Student: The surface for the binder to cover is a patch of strands and loops on a peptidase A2 domain-containing protein from a Dehalococcoidia bacterium.

The target's sequence is MDYKYSKRFDPPAPVVELSICAPLSNASTSSVALVDSGADITVVPEPIISRLRLRRVDSMSASGFGKGVIEATVYSAILGVEGILNPKIYRILSWNEDYALIGRDLLNKLIAVLNGPNEELGLREV

The helical, 87-residue minibinder starts as SSKVFKQAMKILSKIGKKVKGLSKVKGKEKKLAEKYADEIEQLIWEVNTLKRKRKKELSKEEIKELKKLIASAKKDYLKQLDAWEAQ

Structure prediction before any mutation:
């Protein structure tokens, strides 16, 4: 499946729509998600946590949020990518940006092709 | 079909009530408890998704999936959850 890079970012960035669902209530939403192989774990915008009432399941030390090492809350969510990744449960973080990061927790289940010259992202589940 | 779905919801509701207590599991069993919590929430989500799809008629594949969920819930989860509560 091929996706155009988003020019919402400068330079343009590989994005897809991430489906996010609360496991127990089935409340769901979607977010633009940046493909980010530098992220260990998927991160979603904070308002999604409160809107879906995602359950807090742990805390962990996390870095890369511009403030060194922080104590981050871990949430439980069903994540999917339409036509690529079937919905499954993951342990995720949140942040104060208005887009998500798809980390290696999801990416390691995919073949991702970054075609920079054509500004296209290819995704396929193996 | 309707009876199997009703049975699954009953079992998963019982199991779902115990999920909160899994965060209290400490020590060497903590990772196993986290795995069970994730699997239980996944199962609850799957059953709720089937519920919204169609009330009256489930496909043969959906019935097979639901029977597997019921068997897994009864055999693996209730027994282990009860054991952890007894600690």
């Amino acid at each position: 499946m091929d996706y155009k890079y988003s020019k919402r970012f400068d330079p343009p960035a590989p994005v897809v729509e991430l489906s996010i669902c609360a496991p127990l209530s089935n409340a769901s939403t979607s977010s633009v998600a940046l493909v980010d192989s530098g992220a260990d774990i998927t991160v979603v915008p904070e308002p999604i946590i409160s809107r879906l009432r995602l359950r807090r399941v742990d805390s962990m030390s996390a870095s890369g949020f511009g403030k060194g090492v922080i104590e981050a809350t871990v949430y439980s969510a069903i994540l999917g990518v339409e036509g690529i990744l079937n919905p499954k449960i993951y342990r995720i973080l949140s942040w104060n940006e208005d887009y998500a990061l798809i980390g290696r927790d999801l990416l390691n289940k995919l073949i991702a092709v970054l075609n920079g010259p054509n500004e296209e992202l290819g995704l396929r589940e193996v | 079909s309707s009876k199997v779905f009703k049975q699954a919801m009953k079992i998963l509701s019982k199991i779902g009530k115990k999920v909160k207590g899994l965060s209290k599991v400490k020590g060497k069993e903590k990772k196993l408890a986290e795995k069970y919590a994730d699997e239980i929430e996944q199962l609850i989500w799957e059953v709720n998704t089937l519920k919204r799809k169609r009330k009256k008629e489930l496909s043969k594949e959906e019935i097979k999936e639901l029977k597997k969920l019921i068997a897994s819930a009864k055999k693996d989860y209730l027994k282990q959850l009860d054991a952890w509560e007894a600690q």

Tutor: All the structures and outcomes here come from prediction, and none from measurement. Each round makes a swap in the template, meaning the best design so far. The starting design is our first template, and the model cannot place it on the target with confidence.

Student: What does W45→L do, in the binder's second helix?

Tutor: The predicted effect is negative. Leucine replaces a large aromatic ring system with a smaller, branched side chain. Neither version docks reliably, so there are no contacts to explain the drop.

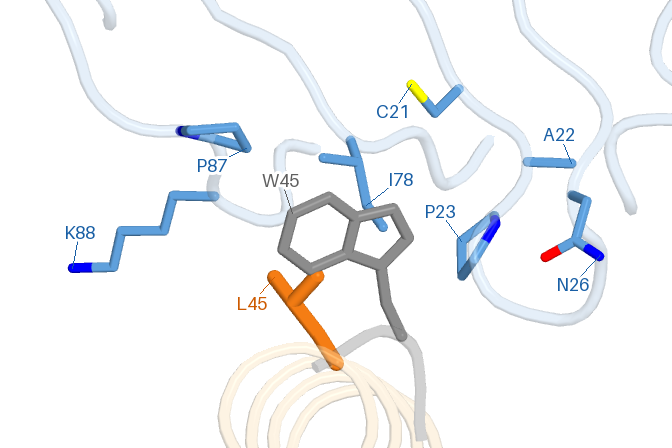
W45→L, with the old side chain in gray, the new one in orange and target residues including C21, N26, I78 and P87 in blue. Only one of the repeated predictions is pictured each time, with dashes for its possible hydrogen bonds; a bond that most other predictions lack is treated as absent in the text.

Student: And E41→F, a turn earlier on that helix?

Tutor: It scores below the template. An acid gives way to a hydrophobic ring, but the binder's position stays uncertain and so does the reason.

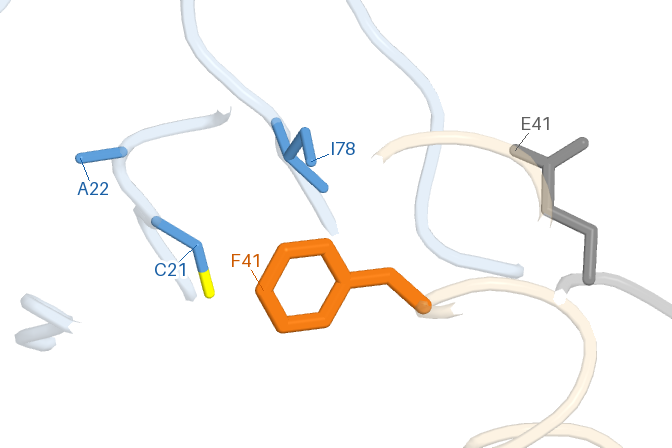
E41→F near target C21, A22 and I78, with the old binder laid onto the new pose.

Student: What about W45→Y?

Tutor: That is expected to enhance affinity, and it becomes the template. The binder now has a well-defined pose, with Y45 resting against the target's C21, N26, I78 and P87. Tyrosine's single ring and polar tip plausibly suit this mostly nonpolar patch with an asparagine beside it.

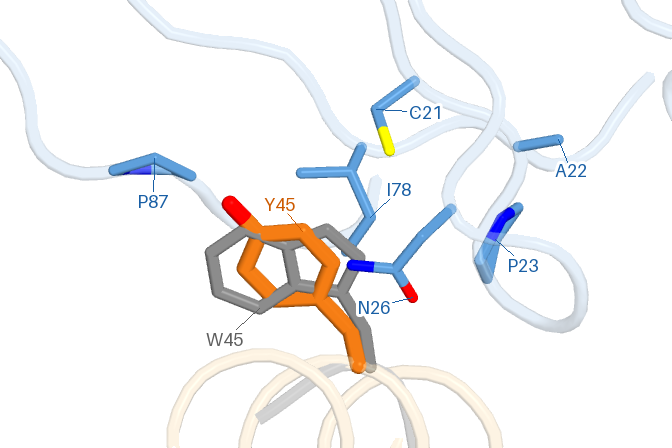
W45→Y with target C21, N26, I78 and P87.

Student: Next door, how does I44→L fare?

Tutor: It is predicted to diminish binding. The binder's I44 lies against L24 in a target loop, and with leucine the docking becomes uncertain. The two side chains are isomers, so shape seems to matter beyond simply being hydrophobic.

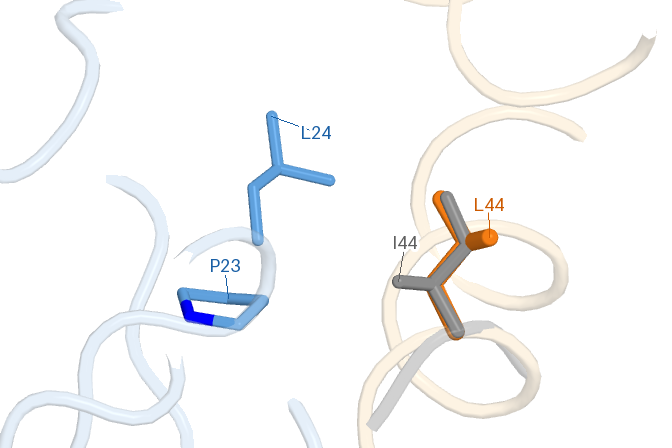
I44→L beside target P23 and L24.

Student: And Q42→F, also in the second helix?

Tutor: It scores far below the template. The binder's Q42 leans on target K88 and hydrogen-bonds to the backbone of I89, both in a strand. With phenylalanine, no dependable pose remains. Its ring cannot make that hydrogen bond and may also be too bulky.

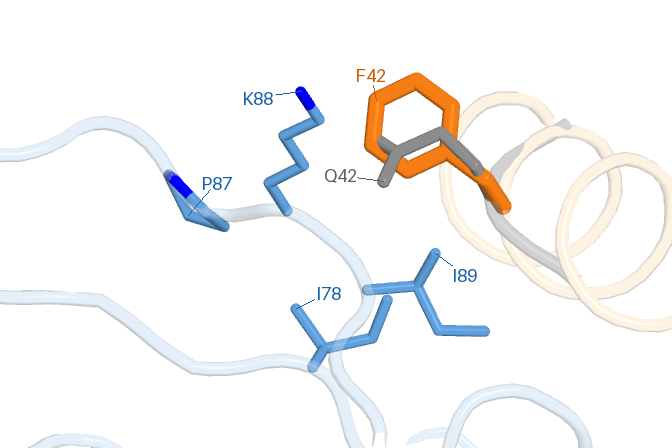
Q42→F with target I78, P87, K88 and I89.

Student: What happens with A37→Q?

Tutor: The predicted effect is negative. The binder's A37, on the same helix, only grazes the target's R55 and R91. Glutamine might seem a reasonable partner for arginines, yet the model loses confidence in the placement. There may be little room for a longer side chain.

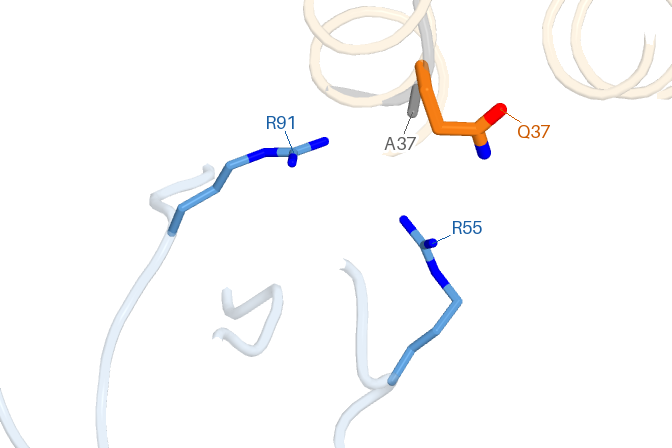
A37→Q near target R55 and R91.

Student: Farther along the helix, R52→K?

Tutor: It scores about level, so the template stays. The binder's R52 touches target N26 and hydrogen-bonds to its backbone, whereas lysine keeps the charge but makes no consistent contact. That interaction appears dispensable.

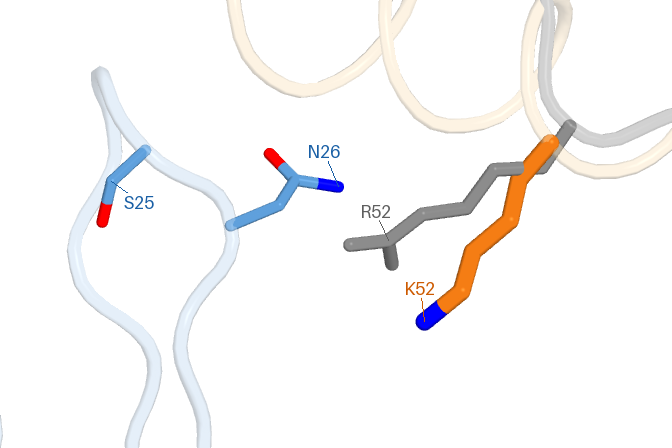
R52→K near target S25 and N26.

Student: How about I44→M?

Tutor: It is expected to reduce affinity. Methionine is hydrophobic and flexible, but isoleucine's contact with target L24 gives way to an unsettled pose, as it does with leucine. Perhaps isoleucine's branch close to the backbone supplies a fit that neither can copy.

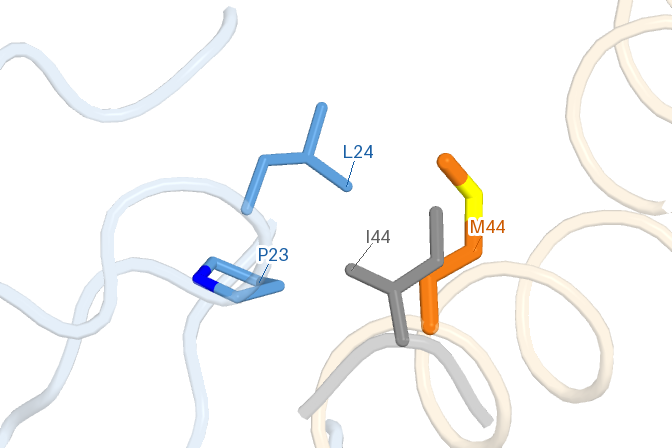
I44→M beside target P23 and L24.

Student: And E41→W?

Tutor: That is far inferior by the score. In the template, the binder's E41 forms a salt bridge with target R55, hydrogen-bonds to S76 and nestles against P23 and L24. Tryptophan leaves the binder without a convincing position. Removing the acid and adding bulk beside those polar partners probably both hurt.

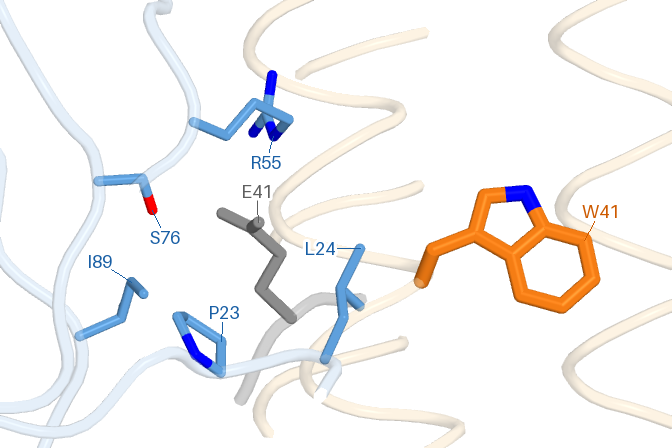
E41→W with target P23, L24, R55, S76 and I89, the variant laid onto the earlier design's pose.

Student: What does N48→H give, a turn beyond the binder's tyrosine?

Tutor: The predicted effect is neutral, and it is not kept. Asparagine just brushes the target's L24 and N26. Histidine sits more firmly against N26, but the binder's Y45 loses its own contact with that residue, so the gain and loss may cancel.

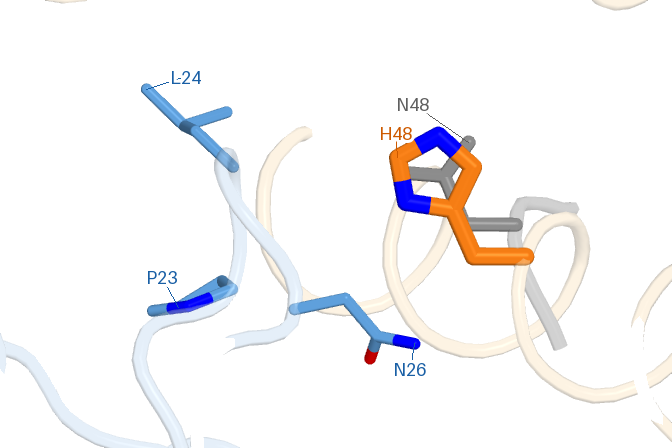
N48→H with target P23, L24 and N26.

Student: And A37→M?

Tutor: It scores below the template. Alanine's light touch on target R55 and R91 is again replaced by uncertain docking. Since a polar and a nonpolar replacement both do this, size looks the likelier problem.

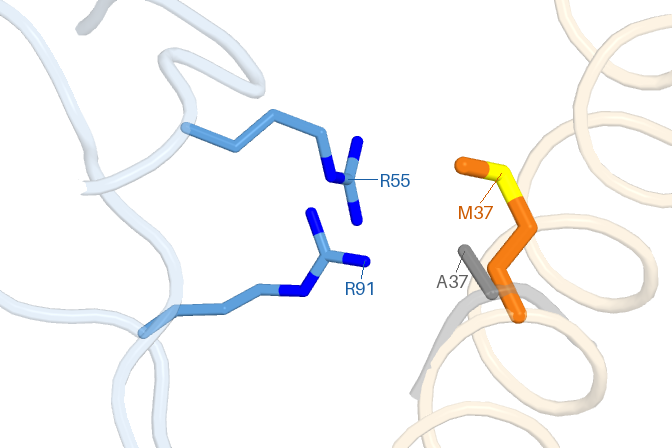
A37→M near target R55 and R91.

Student: What about Y45→F?

Tutor: It is predicted to diminish binding. Only the hydroxyl goes, yet the pose that sets the ring against target C21, N26, I78 and P87 is no longer trustworthy. With leucine and tryptophan also inferior, the site seems to want both this ring and its tip. No hydrogen bond from the hydroxyl shows up, though, so its role is unexplained.

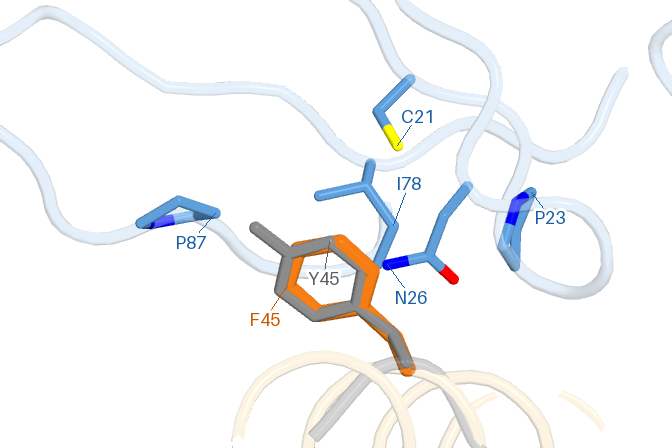
Y45→F with target C21, P23, N26, I78 and P87.

Student: Early in the second helix, how does E34→D do?

Tutor: It is superior by the score and joins Y45 in the template. Both acids touch target R91, share a backbone hydrogen bond with it and sit near the like-charged D58. Aspartate adds a salt bridge to R91, presumably because its shorter reach places the charge better.

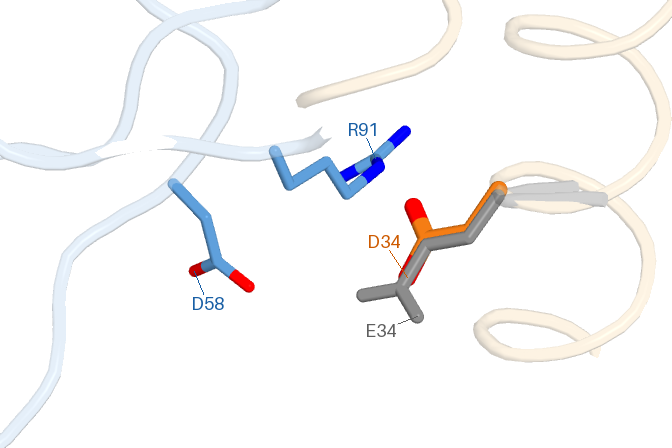
E34→D with target D58 and R91.

Student: Over in the binder's first helix, K20→R?

Tutor: Predicted binding is essentially unchanged, and lysine stays. Either side chain carries a positive charge and only skims target R55, which suggests a peripheral position.

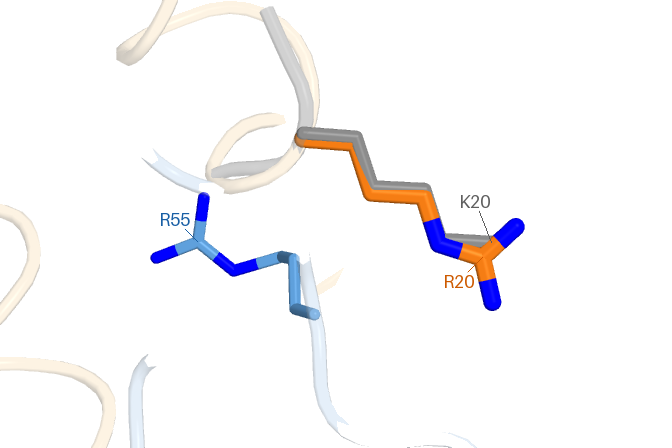
K20→R near target R55.

Student: And its neighbor, V19→L?

Tutor: The predicted effect is negative. Valine makes slight contact with target R55, and leucine has no lasting contact at all. The binder's S23 also parts from target V57, and its K30 loses a salt bridge to target D58. The larger side chain may shift this end of the binder.

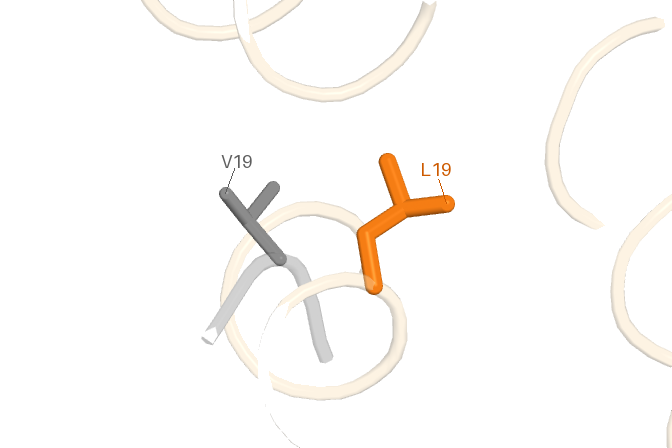
V19→L, with the old binder laid onto the new pose and no target residue close enough to draw.

Student: What comes of E41→D?

Tutor: It is expected to reduce affinity. Aspartate keeps the salt bridge to target R55 and touches I89, but gives up the S76 hydrogen bond and the contacts with P23 and L24. The binder's K20 also presses closer to the like-charged R55, and its S23 leaves target V57. Charge alone seems insufficient here: glutamate's length apparently lets it reach several partners.

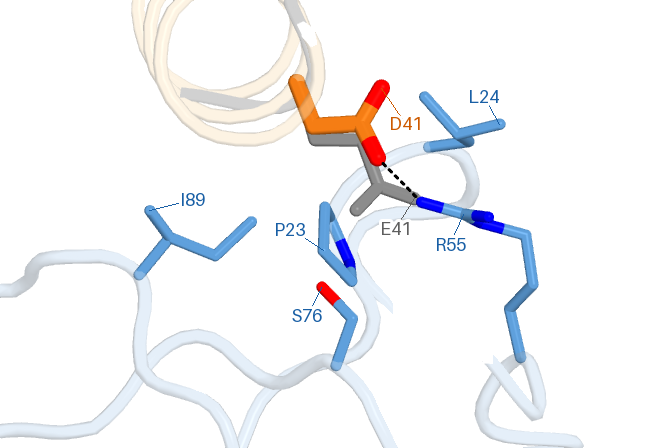
E41→D with target P23, L24, R55, S76 and I89.

Student: And E85→K, in the binder's third helix?

Tutor: It is predicted to boost binding greatly, and becomes the template. Glutamate has no stable target contact, and lysine lands near the target's positive R55, which hardly explains a gain. Elsewhere, the binder's K74 now hydrogen-bonds to the backbone of target L24, and its Y77 settles against that leucine. Meanwhile, binder K30 nears the like-charged target R91, binder S23 loses target V57, and binder E41 loses target P23. A shift that brings the third helix onto L24 may account for the benefit, but that is an inference.

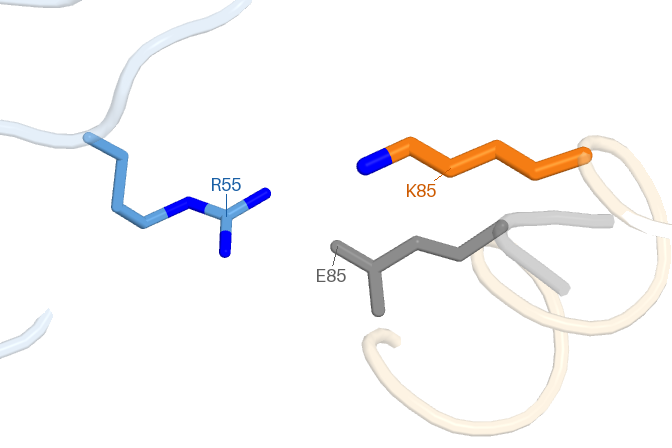
E85→K near target R55, with the old binder laid onto the new pose.

Student: Which design is best overall?

Tutor: The one carrying E34→D/W45→Y/E85→K, which scores far above the start and has a confidently predicted interface.

Its sequence is SSKVFKQAMKILSKIGKKVKGLSKVKGKEKKLADKYADEIEQLIYEVNTLKRKRKKELSKEEIKELKKLIASAKKDYLKQLDAWKAQ

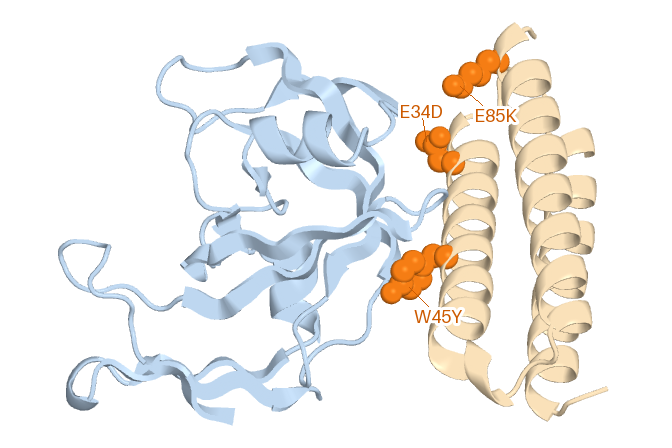
The whole final complex, with the target in pale blue, the binder in pale orange and the side chains that differ from the start as orange spheres.

Student: So what does this target want from a binder?

Tutor: The predictions favor a helix that meets both its nonpolar and its charged regions. They favor tyrosine at binder position 45, against the target's C21, P23, N26, I78 and P87. Target L24 is best met by isoleucine at 44, with the third helix's K74, Y77 and L78 also gathered around it. Lysine is preferred to glutamate at 85, probably for an indirect reason.

The target's arginines call for acids of suitable length: aspartate at 34 for R91, and glutamate at 41 for R55 and nearby S76. Glutamine at 42 supplies a hydrogen bond to the target's I89 backbone. The model also pairs binder D38 with target R91, binder K30 with target D58, and binder T49 with target N26, though no swap tests those positions.

The predictions argue against aromatic rings at binder positions 41 and 42, longer side chains at 37, and leucine at 19. Similar swaps at 20, 48 and 52 make little difference, but at 41, 44 and 45 even close chemical relatives are expected to reduce affinity.